# Side-chain changes in a minibinder against a Neobacillus PspA/IM30 protein

The binder covered a long, mostly helical surface of a PspA/IM30 family protein from Neobacillus. Hydrophobic side chains from both ends of the target sequence made up much of this surface, with charged and polar residues among them.

Target sequence: MSMIGRFREIMDRNLNALLEKADDPEKMIALYLQKLKKDLGKIKSETATVMMEEQRAKRAVAECEETIAKMERYAAKATESGNERDARRFLERKTALSAQLAELQEAYHLAAANSQKMKQMHDKLAAEISAVEAAQDDTF

Starting binder, 69 residues: MSKKKKKIKQELIEDLMDKIQDVIKKAEKKIKKAPDANPDEKRSIFLDLMEEVMGYEHEFVPQLLKVIK

This is the structural model for those sequences.
């Protein structure tokens, strides 16, 4: 079952449960609060994976940058030694790595955007939970 | 609880259900149109879905609490 398909099943169950409790406001609020806390738990459990994906992508960029710098140094040494063929080979590798670096940077930006979105959603859910709890205490 | 307040609560929940269903269908279409999307792209689609759902819930929660009180 896909991630979205599972989300659909859980959401349908939660909303139908709310509809069934329309006559009991204390139970409606308690049920909705329970749903929000479960959503926050899921965000927290996914955050570790998303942060690992971001750090992995960041590391891949750094490693590629380091290898590019190495090819530059090797090309300079080869030129100093009069070895034009090796110098050309190292610069060709640098060019290929530079194209790869652009792809790695794009992947890192996407992973970083996902991490930021997770943090924003966490903060939104925490605030919503607090607001519902405050309303529950004031009403019941 | 008055009959009017009960009907308003039901309409609010049903409206929320409709909006969430539409958002889910849109996300399902995006996944089907991009079967070779990498895991980060698929995660981005799912996070967008969750964010939209949270937005609709944020709009309706104050309305629901007002009817309950």
């Amino acid at each position: 079952m896909s991630m979205i398909g599972r989300f659909r099943e859980i959401m349908d169950r939660n909303l139908n449960a709310l509809l069934e409790k329309a006559d009991d406001p204390e139970k409606m609020i308690a049920l909705y609060l329970q749903k929000l806390k479960k959503d926050l738990g899921k965000i927290k459990s996914e955050t570790a994976t998303v942060m690992m994906e971001e750090q992995r992508a960041k590391r891949a960029v750094a490693e590629c940058e380091e290898t590019i710098a190495k090819m530059e140094r090797y090309a300079a040494k080869a030129t100093e030694s009069g070895n034009e063929r090796d110098a050309r080979r190292f610069l060709e590798r640098k060019t290929a790595l530079s194209a790869q670096l652009a792809e790695l940077q794009e992947a890192y930006h996407l992973a970083a955007a996902n991490s930021q979105k997770m943090k924003q959603m966490h903060d939104k859910l925490a605030a919503e939970i607090s607001a519902v709890e405050a309303a529950q205490d004031d009403t019941f | 609880m008055s009959k009017k307040k009960k009907k308003i609560k039901q309409e609010l929940i049903e409206d929320l259900m409709d909006k969430i269903q539409d958002v889910i269908k849109k996300a399902e279409k995006k996944i089907k149109k991009a079967p070779d999307a990498n895991p980060d792209e698929k995660r981005s689609i799912f996070l967008d879905l969750m964010e939209e759902v949270m937005g609709y819930e944020h709009e309706f929660v104050p309305q629901l609490l007002k009817v309950i009180k």

Binder helix 1 ran along the target's N-terminal stretch, from I4 to about M28. Helix 2 shared that stretch and also reached the target segment from L110 to A135.

All structures and binding changes here were computed, not measured. Each mutant was made from the best design so far, the incumbent, and compared with it. Changed residues always belong to the binder.

## Q10->R/V61->F

Q10, on helix 1, only grazed target L19 and A22, while V61, on helix 2, rested against target Y32. Against the starting design, this mutant won on predicted affinity by a large margin and became the incumbent.

R10 settled onto target L19, and F61 kept target Y32 while reaching V132 and A135. The larger ring probably bridged two target segments that valine could not span, though R10 may have contributed too.

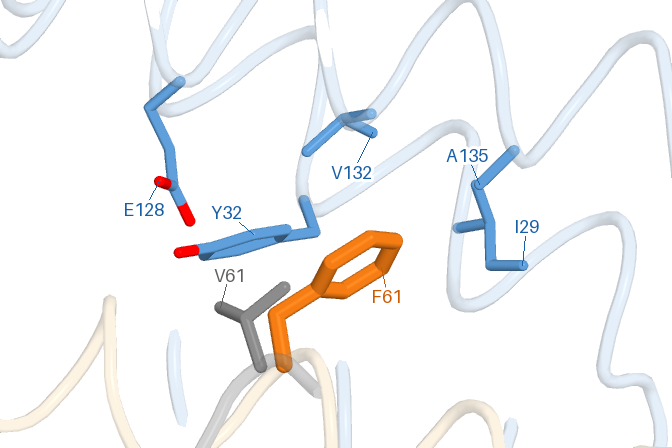
V61->F, with the old side chain in gray, the new one in orange, and target residues including Y32, V132 and A135 in blue. The close-ups each come from a single predicted structure, whose polar contacts are dashed; some don't hold up in repeat predictions, and the text doesn't count them.

## K25->S/M54->L/E57->Q

K25 brushed target R8, and M54 lay against target M121, K124 and L125. E57 contacted target Y32 and formed a salt bridge with K35, but sat near the acidic D39. Predicted binding was higher, and all three changes were carried forward.

S25 stayed peripheral, L54 held target K124 and L125, and Q57 hydrogen-bonded to target K35. Glutamine plausibly removed a repulsion while keeping a polar partner, although its effect was not isolated.

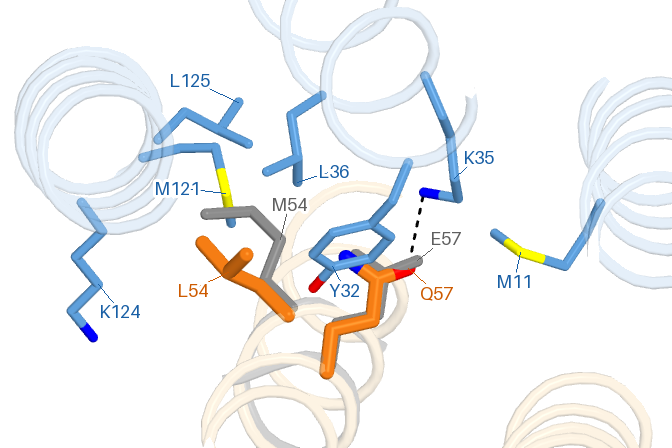
E57->Q and M54->L with target Y32, K35, M121, K124 and L125.

## R43->Q/L47->I/L64->Y

R43 formed salt bridges with target E46 and E53, L47 lay on target N114, K117 and M118, and L64 touched target M28. My read of the prediction was probably no real difference, so the incumbent stayed.

Q43 hydrogen-bonded to the same glutamates, I47 kept leucine's partners, and Y64 gained a hydrogen bond to the target A22 backbone as binder K9 lost one. These looked like even trades.

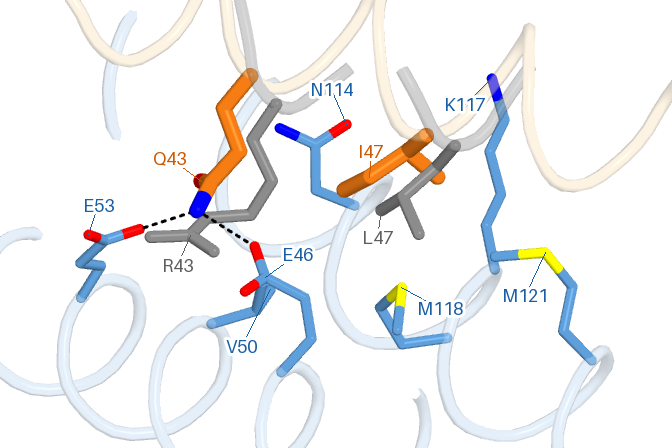
L47->I and R43->Q with target E46, E53, N114, K117 and M118.

## S25->K/K42->A/L64->F

S25 skimmed target R8, binder K42 had no lasting contact, and L64 met target M28. In the model, this mutant behaved as a binder roughly equivalent to the incumbent, and it was not kept.

F64 added target P25, while K25 and A42 contributed little contact. Restoring lysine 25 without apparent cost suggested that serine had mattered little to the earlier gain.

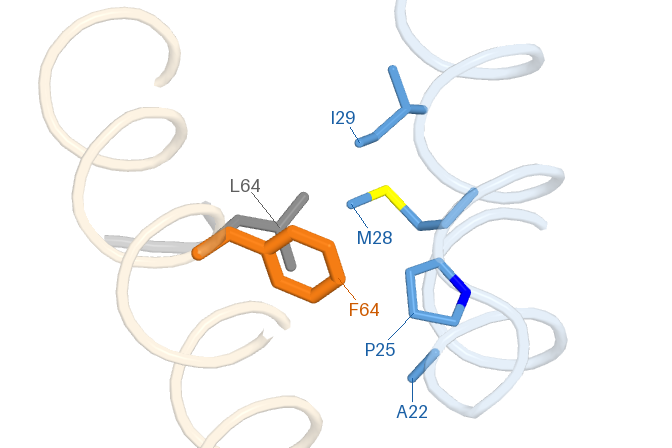
L64->F with target A22, P25, M28 and I29.

## F46->L/F61->I/L65->P

F46 sat against target M3, F7 and K42, F61 against target I29, Y32, V132 and A135, and L65 against target A135. Relative to the incumbent, these changes were predicted to strongly disfavor complex formation.

L46 still met the target's N-terminal patch, but I61 kept only target Y32 and P65 lost contact. The grip around target A135 was gone, and proline, lacking a backbone NH, may also have disturbed helix 2.

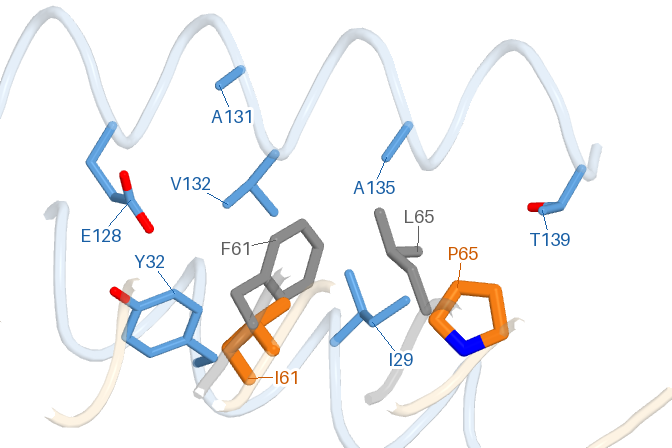
F61->I and L65->P with target I29, Y32, V132 and A135.

## E28->Q/L49->F/L54->R

E28 touched target I4 and paired with R8. L49 lay on target I4 and F7, and L54 on target K124 and L125. Carrying these changes, the binder was expected to be far weaker than the incumbent.

The pose shifted. Q28 left the target, F49 kept only target F7, and R54 formed a salt bridge with target E128. That new pair apparently could not repay the lost hydrophobic contacts and the lost acid at position 28.

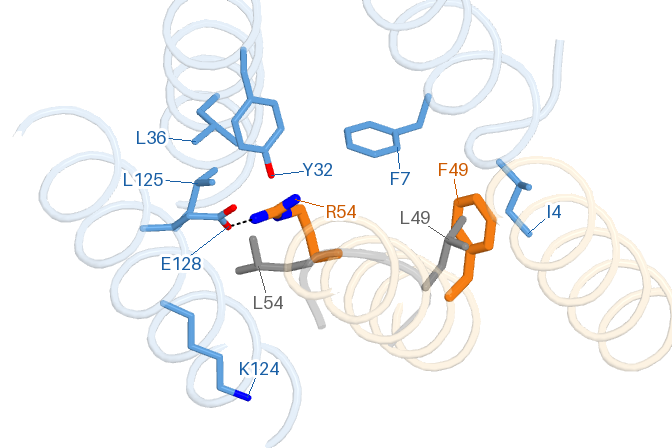
L54->R and L49->F with target I4, F7, K124, L125 and E128.

## A27->E/L54->K

A27 scarcely reached target I4, while L54 leaned on target K124 and L125. Against the incumbent, this mutant lost heavily on predicted affinity.

The binder could not be placed reliably, so there were no new contacts to inspect. A lysine beside target K124 and L125 would plausibly be unwelcome, but so might a glutamate near target I4.

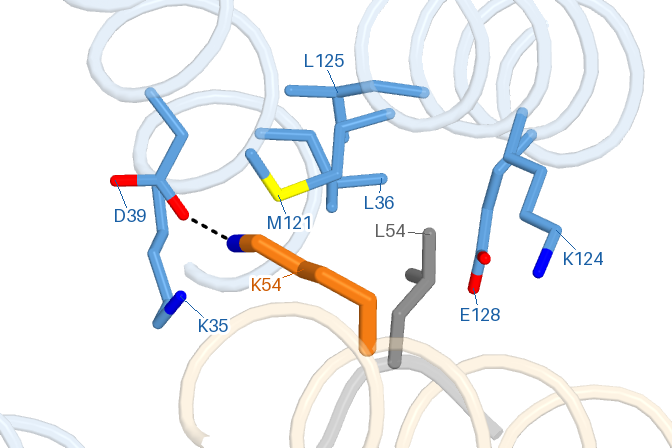
L54->K with target M121, K124, L125 and E128.

## E28->D/F46->M

E28 contacted target I4 and R8, and F46 touched target M3, F7 and K42. Computed binding held about steady, and the incumbent remained.

D28 kept target I4 but not the salt bridge, so that bond seemed dispensable, at least with an acid still present. M46 covered target M3, I4 and F7, suggesting that a flexible hydrophobic chain could replace the ring.

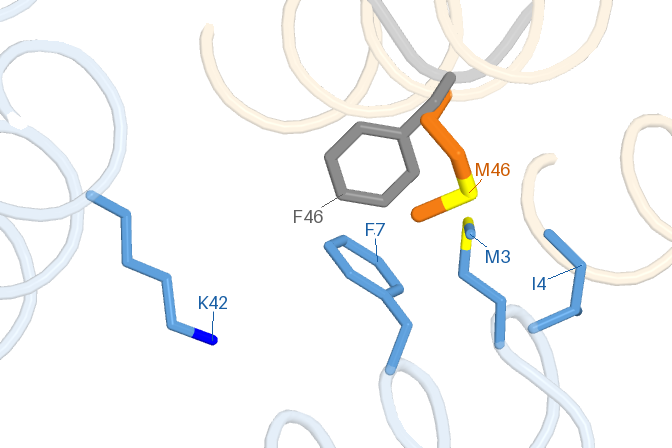
F46->M with target M3, I4, F7 and K42.

## F46->S/L54->F

F46 rested on target M3, F7 and K42, and L54 on target K124 and L125. I read this prediction as probably a large loss in affinity.

S46 hardly reached the target, and F54 kept only target L125. Serine likely left the N-terminal hydrophobic patch uncovered, and the rigid ring at 54 may have fitted less well than leucine.

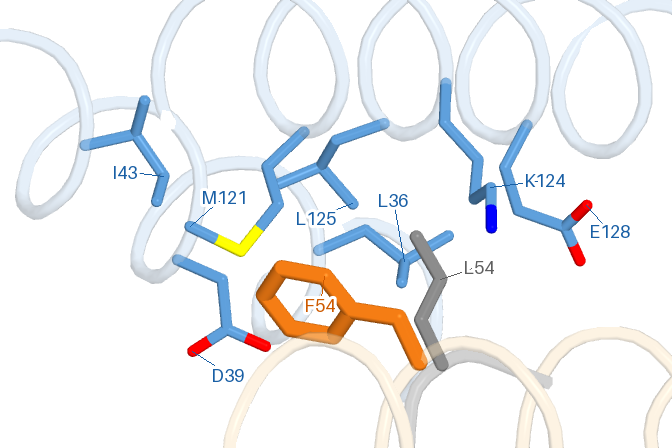
L54->F with target M121, K124 and L125.

## K6->E/L47->I/L54->M

K6 formed a salt bridge with target D23, L47 touched target N114, K117 and M118, and L54 met target K124 and L125. In the model, this mutant behaved as a compromised binder.

E6 put a negative charge beside target D23, I47 kept the same partners, and M54 traded target K124 for M121. Since I47 had appeared in a tie, I suspected the repulsion, the return to methionine, or both.

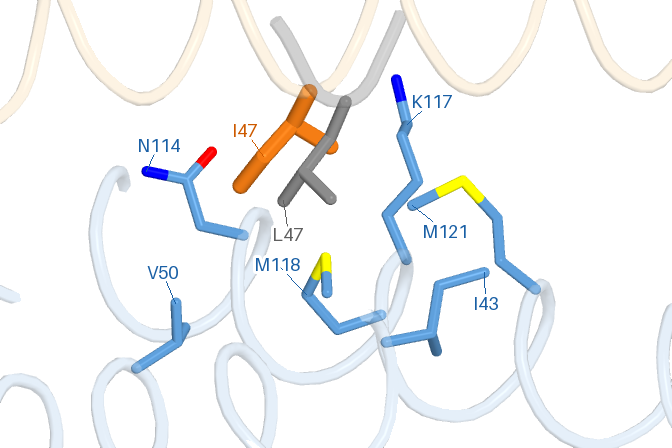
L47->I with target N114, K117, M118 and M121.

## K6->E/E28->R/D40->Y

K6 paired with target D23 and E28 with target R8. D40 sat near target E53, touching L110 and making a backbone hydrogen bond with N114. Relative to the incumbent, the changes seemed to greatly disfavor the modelled complex.

Y40 spread over target E53, A57, A107, L110 and A111, but E6 and R28 each faced a like charge, and L54 lost its contacts. Turning two attractions into repulsions probably outweighed anything the tyrosine offered.

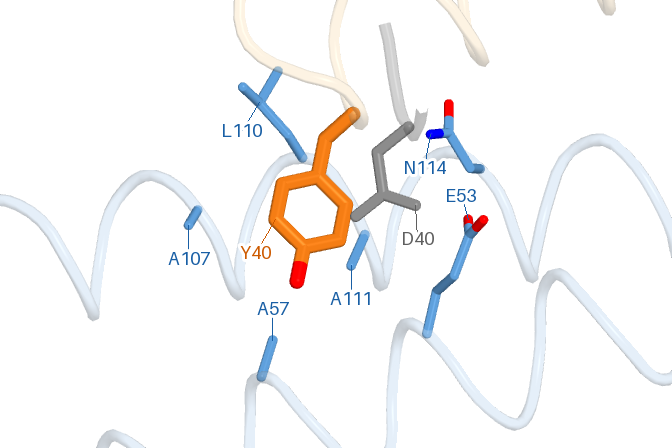
D40->Y with target E53, A57, A107, L110, A111 and N114.

## I13->Q/I24->W

On helix 1, I13 nestled among target L18, L19 and M28, and I24 lay against target F7 and R8. With these changes, the binder was predicted to be much weaker than the incumbent.

Q13 hydrogen-bonded to the target L19 backbone but gave up L18 and M28, while W24 added target I4 and M11. A polar amide probably suited that hydrophobic cluster poorly, and tryptophan may have been too bulky.

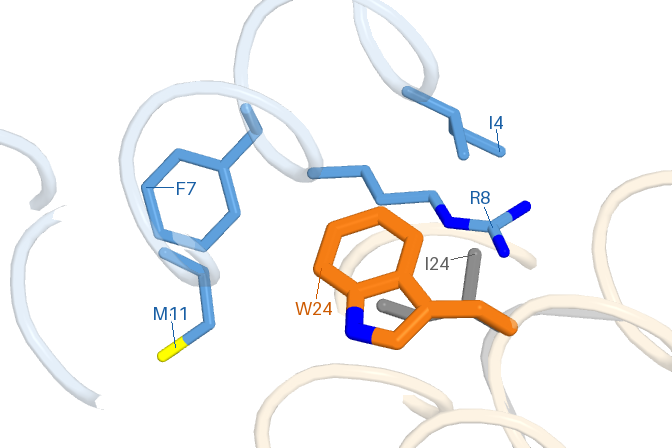
I24->W with target I4, F7, R8 and M11.

## I24->L/E28->A/V53->I

I24 touched target F7 and R8, E28 target I4 and R8, and V53 target F7. Against the incumbent, this mutant lost by a wide margin on computed affinity.

L24 and I53 kept the old partners, with L24 adding target I4, whereas A28 nearly lost contact. Removing the acid near target R8 was a likely cause, though altered shape at 24 or 53 could have contributed.

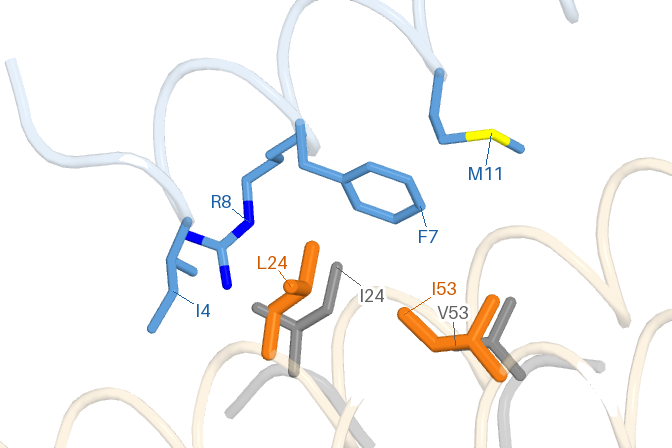
I24->L and V53->I with target I4, F7, R8 and M11.

## I31->F/F46->W/F61->I

I31 touched target I4, F46 lay on target M3, F7 and K42, and F61 spanned target I29, Y32, V132 and A135. Predicted binding was lower.

F31 added target M3 and W46 kept phenylalanine's partners, but I61 again reached only target Y32, and Q57 lost its hydrogen bonds. Extra bulk at the N-terminal patch apparently did not make up for losing the ring at 61.

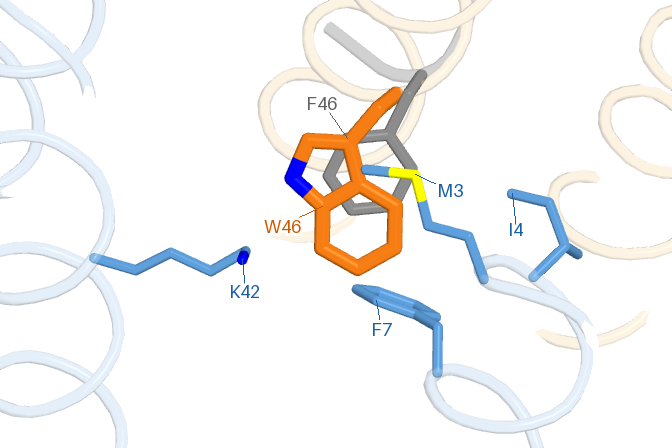
F46->W with target M3, I4, F7 and K42.

## K6->T/M50->Q/H58->Q

K6 paired with target D23, M50 contacted target F7, I43 and M121, and H58 hydrogen-bonded to target E128. My read of the prediction was a probable gain in affinity, and this mutant became the incumbent.

T6 lay against target A22 and D23, Q50 kept target F7 and M121, and Q58 rested on target E128. With a salt bridge and a hydrogen bond gone, the contacts did not explain the gain.

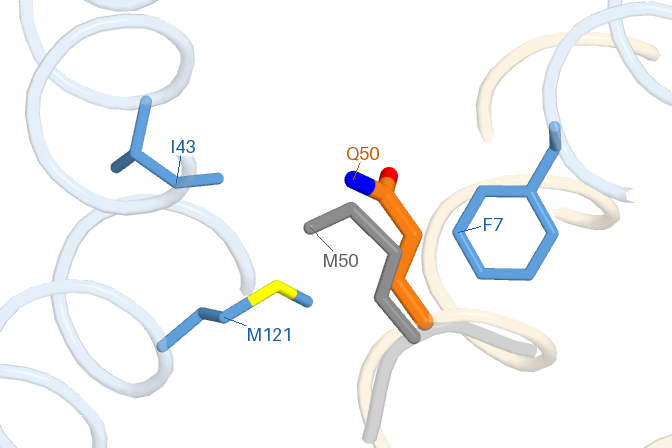
M50->Q with target F7, I43 and M121.

## I20->V/Y56->K

I20 touched target M11, while Y56 had no consistent partner. In the model, this mutant behaved much like the incumbent, which was retained.

V20 still reached target M11 and K56 made no stable contact, which probably explained why so little changed.

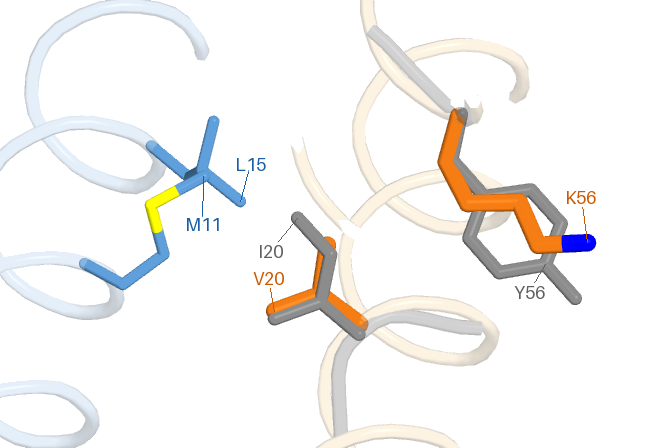
I20->V and Y56->K with target M11 and L15.

## The final design

The best design overall was the K6->T/M50->Q/H58->Q mutant, which also carried Q10->R/V61->F and K25->S/M54->L/E57->Q. It was predicted to bind far better than the start, with a confidently modelled interface.

Final sequence: MSKKKTKIKRELIEDLMDKIQDVISKAEKKIKKAPDANPDEKRSIFLDLQEEVLGYQQEFFPQLLKVIK

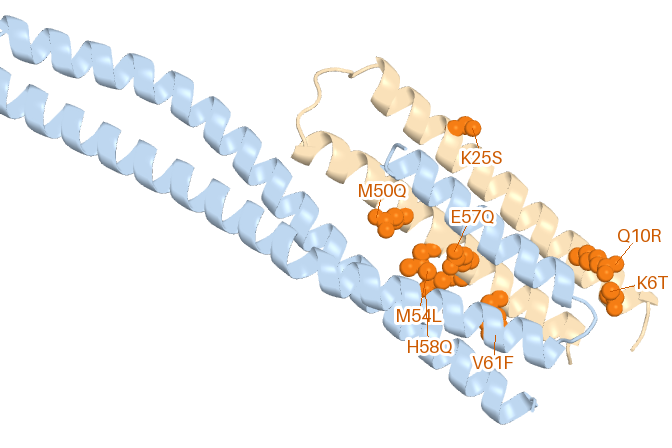
The whole final complex, with the target in pale blue, the binder in pale orange, and side chains that differ from the start as orange spheres.

## What this target wants from a binder

Changes always came in groups, so single-position preferences remained inferences. The predictions favored hydrophobic anchors along both binder helices: phenylalanine at 61 between target Y32, V132 and A135, leucine at 54 on target K124 and L125, and phenylalanine or methionine at 46 over target M3 and F7. They also favored keeping binder I13, I24 and L65.

Around these anchors, they favored an acid at 28 near target R8, a neutral glutamine at 57 by target K35 and D39, and threonine or lysine at 6 beside target D23. Arginine at 10 and glutamines at 50 and 58 accompanied gains, while binder positions 20, 25, 42, 43, 47, 56 and 64 tolerated substitution.

The predictions argued against a positive charge at 54, an acid at 6, loss of the acid at 28, polar residues at 13 or 46, a smaller side chain at 61, and proline at 65. Added contacts elsewhere did not rescue the mutants that carried these changes.